# Designing a nanobody against a Daphnia SAM domain-containing protein

The site on this Daphnia SAM domain-containing protein is a mostly helical surface where lysines and arginines lie close to acidic, hydroxyl-bearing and aromatic side chains. A binder has to cover this mixed chemistry while compensating the polar groups it takes out of water. The structures here are computed, as are the outcomes, so every effect on binding is a prediction rather than a measurement.

Target sequence, possibly one domain of the protein: MPSITKEMNTSGDNLNPAKPKPKATRPKPVYLWTTYDVQKWFRRHCSDFYTVYSDKMIQNGICGRALLRMNDISLERLGIQNAEHREEIWRQITKLRLKADILEMKDMEIRCKLNQEYKA

Starting nanobody (VHH): EVQLQASGGGLVQPGGSLRLSCAASGISVSSYLMSWYRQAPGKQREVVATIKSSGSAGYQDSVEGRFTISRDMAKNTVYLQMNSLKPEDTAVYFCNADDGEIDGDEYWGQGTQVTVSS

Modelled complex:
Amino acid sequence: MPSITKEMNTSGDNLNPAKPKPKATRPKPVYLWTTYDVQKWFRRHCSDFYTVYSDKMIQNGICGRALLRMNDISLERLGIQNAEHREEIWRQITKLRLKADILEMKDMEIRCKLNQEYKA
Amino acid sequence: EVQLQASGGGLVQPGGSLRLSCAASGISVSSYLMSWYRQAPGKQREVVATIKSSGSAGYQDSVEGRFTISRDMAKNTVYLQMNSLKPEDTAVYFCNADDGEIDGDEYWGQGTQVTVSS
Repeated sequence: MPSITKEMNTSGDNLNPAKPKPKATRPKPVYLWTTYDVQKWFRRHCSDFYTVYSDKMIQNGICGRALLRMNDISLERLGIQNAEHREEIWRQITKLRLKADILEMKDMEIRCKLNQEYKA
Repeated sequence: EVQLQASGGGLVQPGGSLRLSCAASGISVSSYLMSWYRQAPGKQREVVATIKSSGSAGYQDSVEGRFTISRDMAKNTVYLQMNSLKPEDTAVYFCNADDGEIDGDEYWGQGTQVTVSS
């Protein structure tokens, strides 16, 4: 019944830039990333490997939840046979997990403050 | 307004060459991750080549050694030089600009048809 204090806003204007997107006030949590969101991240942060491995990630349906669980063994099973490539991709995934954890901590802090204001 | 205008496609025989151009306006190609994608009928769109803002390039395995991505900062244009073309390179080719932010802007150009047949 009562809505969340934030409006949910879905933006999908990738192919039509006629209207500028508003600056993101609430970045999408990684565990909600679609396979397309993962591809954008991979293109940006693993660009040396994007052209070689993007198809393997798409074919295996790697969404945000799957990405956060990846390790050296799962990357090898994905078809990434070069150990140096796996190490670098794993490093970028680790950075992503740390950023995601920090954002969750900030969200919990905001919720705690809002709950205190309700009780006042 | 951001626009990416892709051109240079056409009909070519196997072993031939084409150069695709992606003229950008509203953004600087030096500040964006620029890419070429292609889509053959009945297939998913796939990345062919990328060039980072640093100038470092990456290629799909099937085109490495045959295709070269480059840019001309003065013309604000990205190129794809395609040599030793094969029938499997037949597709609509698209250019893409990505500002590199997770929630940032991404732009697509209109496609240009490349057909490789004897």

Numbering runs sequentially along each chain, not by an antibody scheme. Target residues are labelled as such, and all others belong to the binder. Each step makes a substitution in the template, the best design up to that point.

## CDR1 and CDR3 around the basic helix

Step 1 makes L33Y in CDR1, where the leucine rests against target R43. The variant's predicted binding is weaker than the template's. It has no reliably modelled placement, so its contacts are unknown, but a rigid aromatic ring may fit poorly beside the arginine.

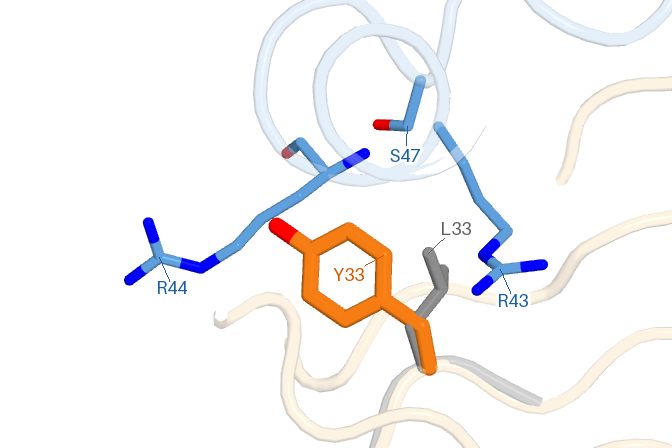
L33Y laid onto the template's pose, with the old side chain in gray, the new one in orange, and target R43, R44 and S47 in blue. Each close-up shows one of several predicted models, with close polar atoms joined by dashes; the text counts only contacts that most of the models share.

Step 2 makes D103G in CDR3, removing an aspartate that only grazes target A24. Carrying D103G, the nanobody is probably a stronger binder, and it becomes the template. The pose shifts, leaving the glycine in faint contact with target K21. L33 now also meets target R44, N96 hydrogen-bonds to target R43, and D98 gains a salt bridge to target K40, while T50 loses its packing against target T51. Glycine's flexibility may let the loop settle more closely around these basic residues.

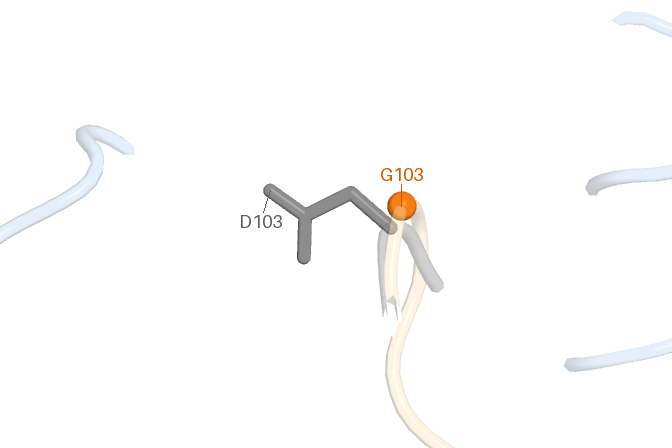
D103G, with the old binder laid onto the new pose and no target residue near enough to draw.

Step 3 makes L33K, at a leucine now lying against target R43 and R44. Grafting it onto the template greatly loosens the predicted grip. No dependable pose emerges, plausibly because lysine brings a positive charge next to two arginines.

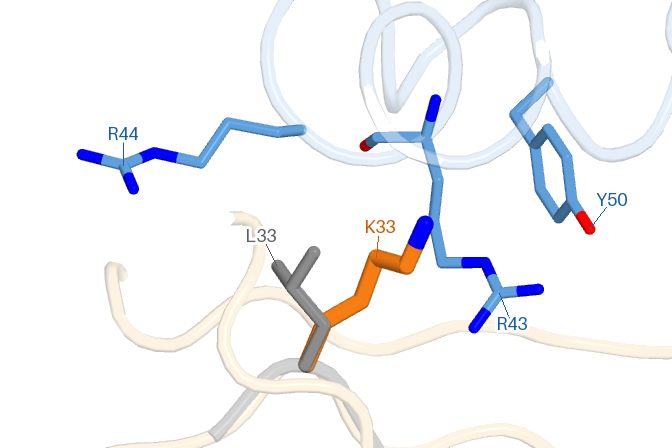
L33K laid onto the template's pose, with target R43, R44 and Y50.

Step 4 makes G100W in CDR3, where the glycine backbone hydrogen-bonds to target R44. Set against the template, the variant is expected to bind far more weakly. Its position on the target is unresolved. The loop may need a backbone shape that favors glycine, or may lack room for a side chain here.

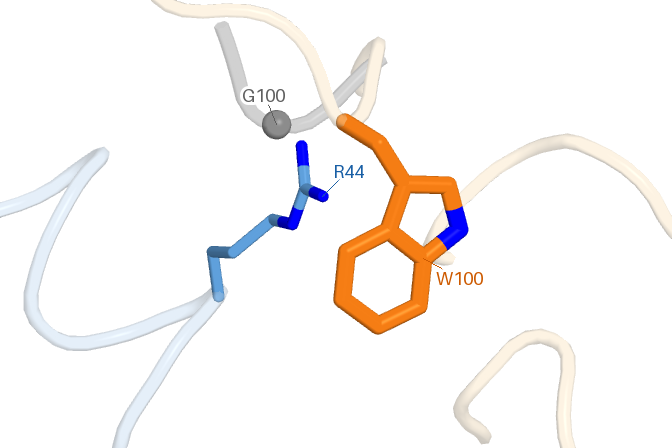
G100W laid onto the template's pose, beside target R44.

## CDR2 and the middle of CDR3

Step 5 makes G58A in CDR2, at a glycine that just brushes target T51. G58A is likely an improvement, and it is carried forward. The alanine sits against target D48, which suggests that its methyl group fills a small gap at little cost.

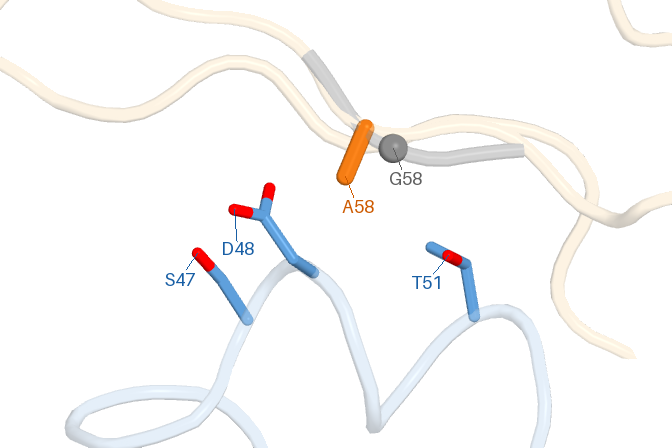
G58A with target S47, D48 and T51.

Step 6 makes E101D in CDR3. The glutamate forms a salt bridge with target R44, and its backbone hydrogen-bonds to target K40. The variant's computed binding is far weaker than the template's. Aspartate keeps both interactions and adds a salt bridge to target K23, in a shifted pose. These contacts do not explain the loss, though the new pose may be a poorer fit overall.

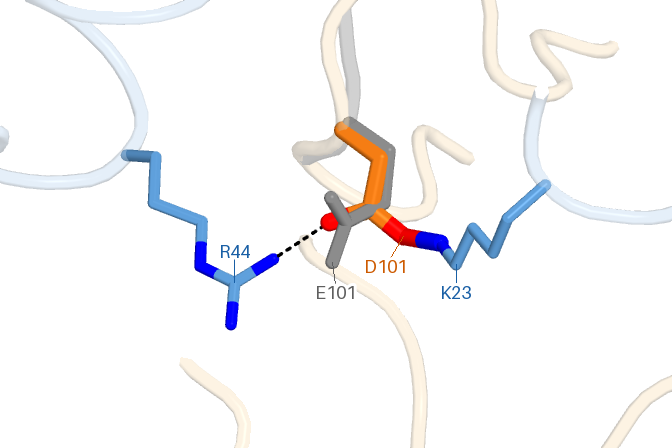
E101D with target K23 and R44, the old binder laid onto the new pose.

Step 7 makes G103I, at a glycine that in the current template lightly touches target D37. With isoleucine there, the nanobody is probably a much weaker binder. No convincing complex is found. Since glycine also outperforms aspartate, this position seems to benefit from backbone freedom or minimal bulk.

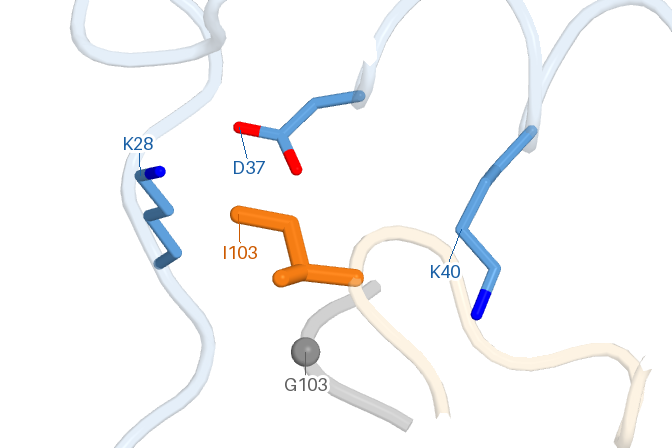
G103I laid onto the template's pose, with target K28, D37 and K40.

Step 8 makes K52Q in CDR2, where the lysine lies against target S47. Adding K52Q improves the modelled grip, and the variant becomes the template. The glutamine hydrogen-bonds to target S47 and to the backbone of target R44. A neutral amide can both donate and accept hydrogen bonds, and it probably sits more comfortably than lysine near the target's arginines.

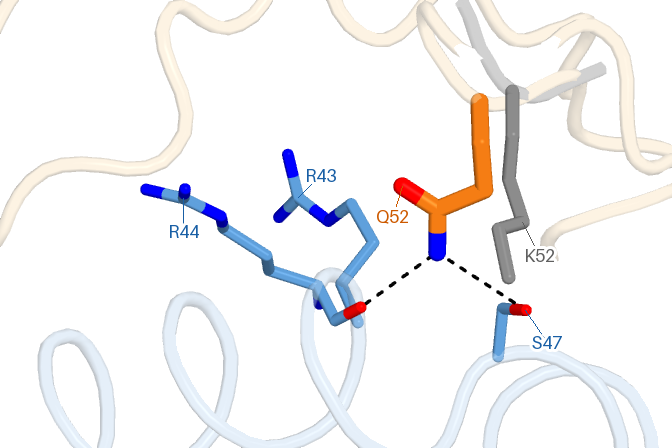
K52Q with target R43, R44 and S47.

## Side chains facing target K40, R43 and R44

Step 9 makes L33S, shortening the CDR1 side chain that covers target R43 and R44. Compared with the template, the variant is predicted to bind far more weakly. Serine hydrogen-bonds to target R43 through both its side chain and its backbone. However, Q52 trades its hydrogen bonds to target R44 and S47 for simple contact with the latter, and A58 loses its packing against target S47. The new polar bonds apparently cannot replace a nonpolar surface laid along the arginine side chains.

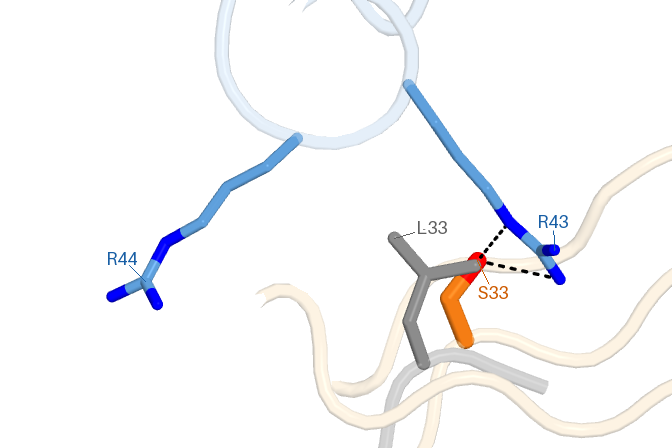
L33S with target R43 and R44.

Step 10 makes D98N in CDR3. The aspartate forms salt bridges with target K40 and R43 and also presses against that arginine. D98N is likely a major setback, and the variant cannot be placed with any certainty. Asparagine is nearly the same size and shape as aspartate, so the missing negative charge is the probable cause.

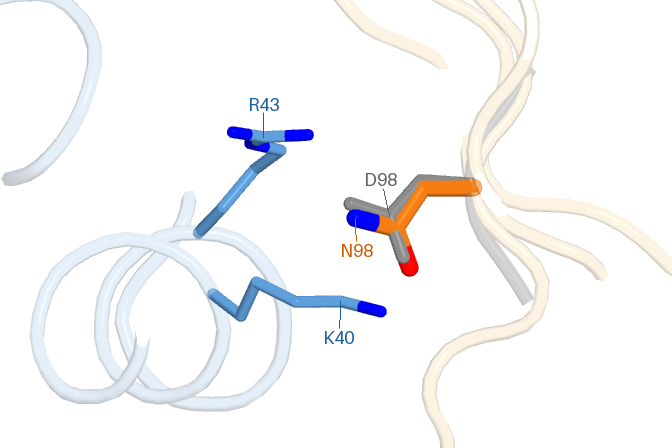
D98N laid onto the template's pose, with target K40 and R43.

Step 11 makes E101N, replacing the glutamate that pairs with target R44 and bonds through its backbone to target K40. The variant's predicted binding is on par with that of the template, which stays unchanged. Asparagine keeps the backbone hydrogen bond and gives up the salt bridge, so the charge here appears dispensable. It is also as short as aspartate, so length alone does not account for the E101D result.

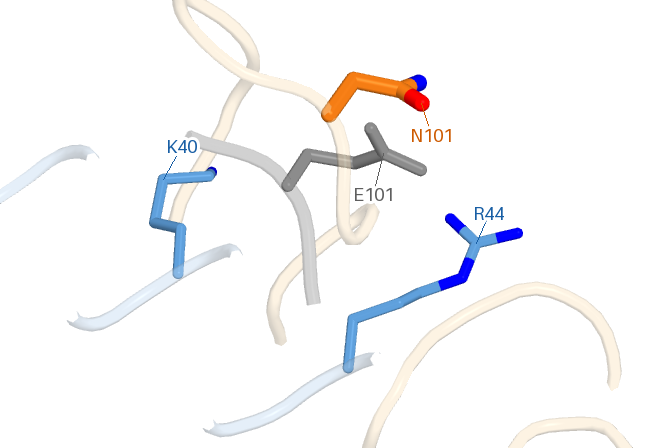
E101N with target K40 and R44.

## The margins of CDR3 and CDR2

Step 12 makes G104Y in CDR3, at a glycine in slight contact with target K40. Carrying the tyrosine, the nanobody probably binds much less well than the template. There is no trustworthy pose to inspect, but the ring may crowd the interface or change the course of the loop.

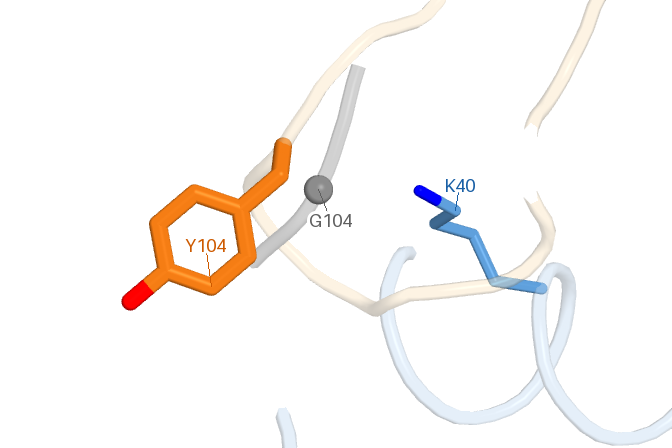
G104Y laid onto the template's pose, beside target K40.

Step 13 makes T50E in CDR2, where the threonine only skims target S47 and T51. Introducing it sharply loosens the computed grip and leaves the binding mode uncertain. A longer, charged side chain may be partly buried here without a partner, on the side of the site that also carries target D48.

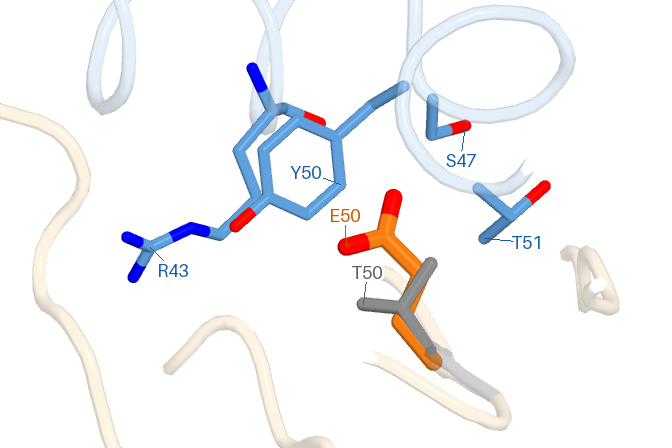
T50E laid onto the template's pose, with target R43, S47, Y50 and T51.

## The start of CDR3

Step 14 makes D98L, at the aspartate that bridges target K40 and R43. Next to the template, this variant is expected to bind far more weakly, and it finds no well-defined placement. Leucine could in principle lie along an arginine, but like asparagine it offers no countercharge.

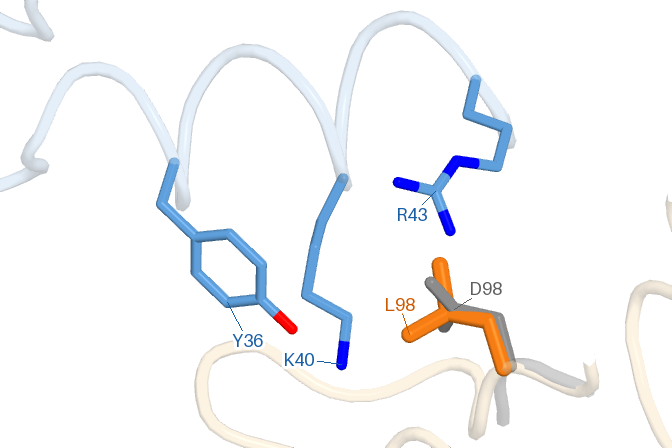
D98L laid onto the template's pose, with target Y36, K40 and R43.

Step 15 makes D98P, replacing the same partner of target K40 and R43. This is likely a large setback, with no reliable structure for the complex. Proline may distort the backbone, but the simplest reading is that all three replacements suffer from losing the carboxylate.

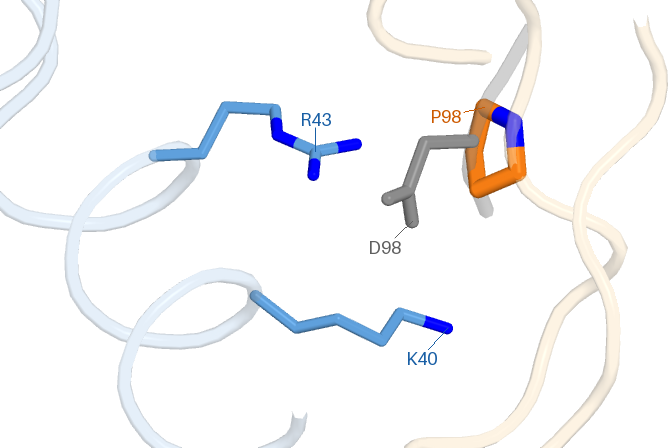
D98P laid onto the template's pose, with target K40 and R43.

Step 16 makes G100D, at the glycine whose backbone bonds to target R44. The variant's modelled binding is far weaker than the template's, and its pose is undetermined. An acid beside an arginine might seem a good match. Yet aspartate and tryptophan both fare badly, which points to a need for glycine's geometry or small size.

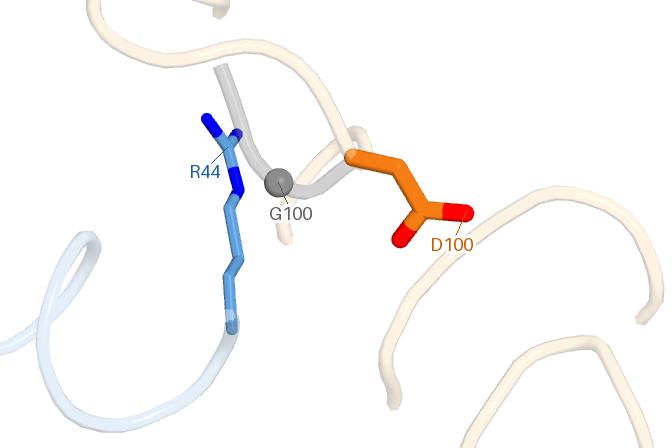
G100D beside target R44.

## CDR1 and CDR2 along the helix

Step 17 makes L33I, exchanging the leucine on target R43 and R44 for its isomer. Carrying L33I, the nanobody is probably a stronger binder, and it becomes the template. Isoleucine lies against the same arginines, while Q52 loses its hydrogen bonds to target S47 and the backbone of target R44. The contacts alone do not explain the gain. Branching nearer the backbone may give a better fit while keeping the aliphatic character that tyrosine, lysine and serine do not match.

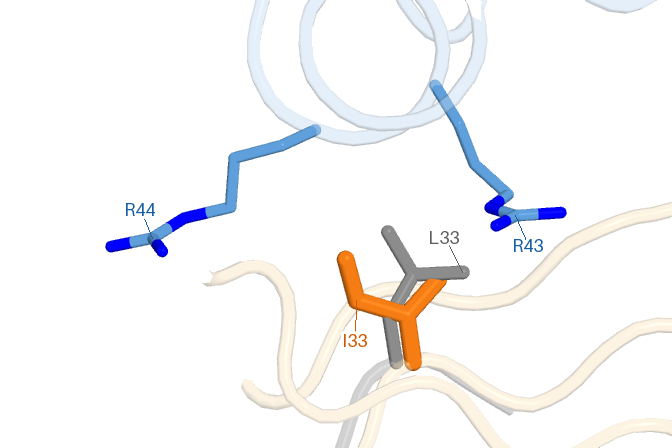
L33I with target R43 and R44.

Step 18 makes Q52F, at a glutamine that now hydrogen-bonds to the backbone of target R43. Grafting Q52F onto the template greatly weakens its predicted hold, and no clear pose results. Phenylalanine cannot make that side-chain hydrogen bond, and its ring may be too bulky so close to the helix.

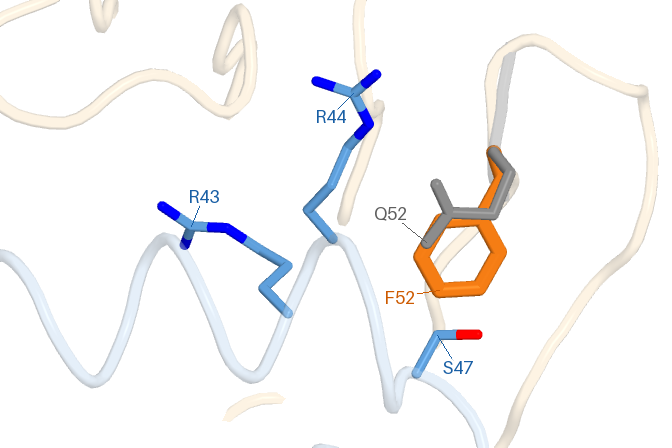
Q52F laid onto the template's pose, with target R43, R44 and S47.

Step 19 makes A58D, where the alanine nestles against target S47 and D48. Measured by prediction against the template, the variant binds far more weakly. Its contacts cannot be established, but repulsion from target D48 and crowding in a small space are both plausible.

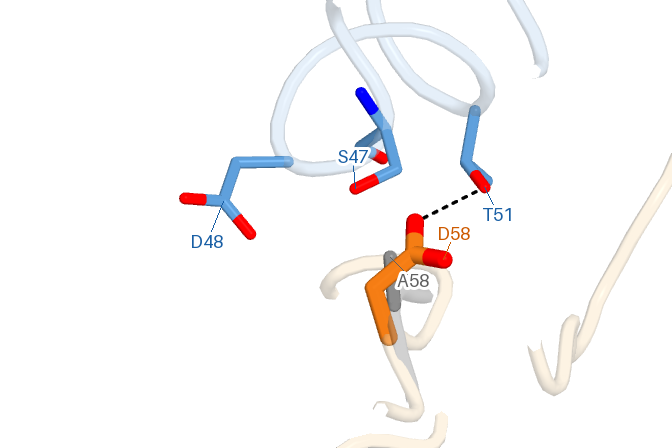
A58D with target S47, D48 and T51.

## The whole interface

The best design combines L33I, K52Q, G58A and D103G. It is predicted to bind far better than the starting nanobody, and its interface is modelled with confidence.

Final sequence: EVQLQASGGGLVQPGGSLRLSCAASGISVSSYIMSWYRQAPGKQREVVATIQSSGSAAYQDSVEGRFTISRDMAKNTVYLQMNSLKPEDTAVYFCNADDGEIGGDEYWGQGTQVTVSS

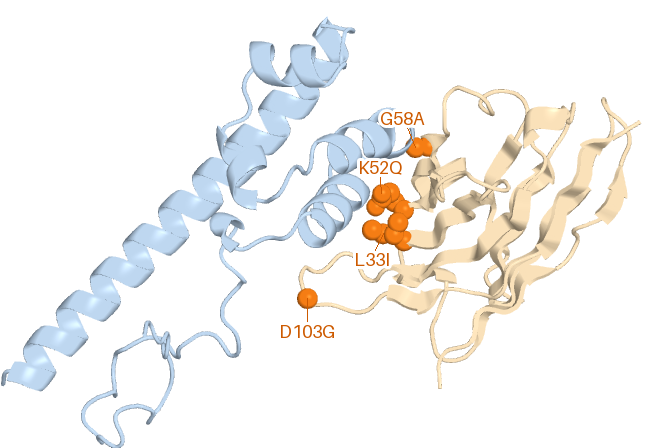
The final complex, with the target in pale blue, the binder in pale orange, and the side chains that differ from the start as orange spheres.

## What this target wants from a binder

The predictions favor a binder organized around target K40, R43 and R44. The clearest requirement is the carboxylate of D98, which pairs with target K40 and R43. D99, E101 and E106 also form salt bridges with this cluster, although neutral asparagine serves about as well at position 101. A branched aliphatic residue at position 33 covers the arginines, with isoleucine preferred to leucine. Glycine is favored at positions 100, 103 and 104, probably because it lets CDR3 follow the surface. In CDR2, the preferences are a neutral amide at 52 and a small nonpolar side chain at 58.

Other modelled contacts surround this core, though no substitution tests them. Y37 hydrogen-bonds to target R43 and Y50, and V47 lies against target Y50 and T51. The Y59 backbone bonds to target T51, D61 meets target V52, and I102 rests on target K28, W33 and D37.

The predictions argue against removing the charge at 98, replacing the CDR3 glycines, putting an aromatic ring or lysine at 33 or 52, or shrinking 33 to serine. They also disfavor acids placed simply because the site is rich in basic residues: glutamate at 50 and aspartate at 58, 100 or 101 all carry large predicted costs. Negative charge appears to help only where its position and reach suit the target.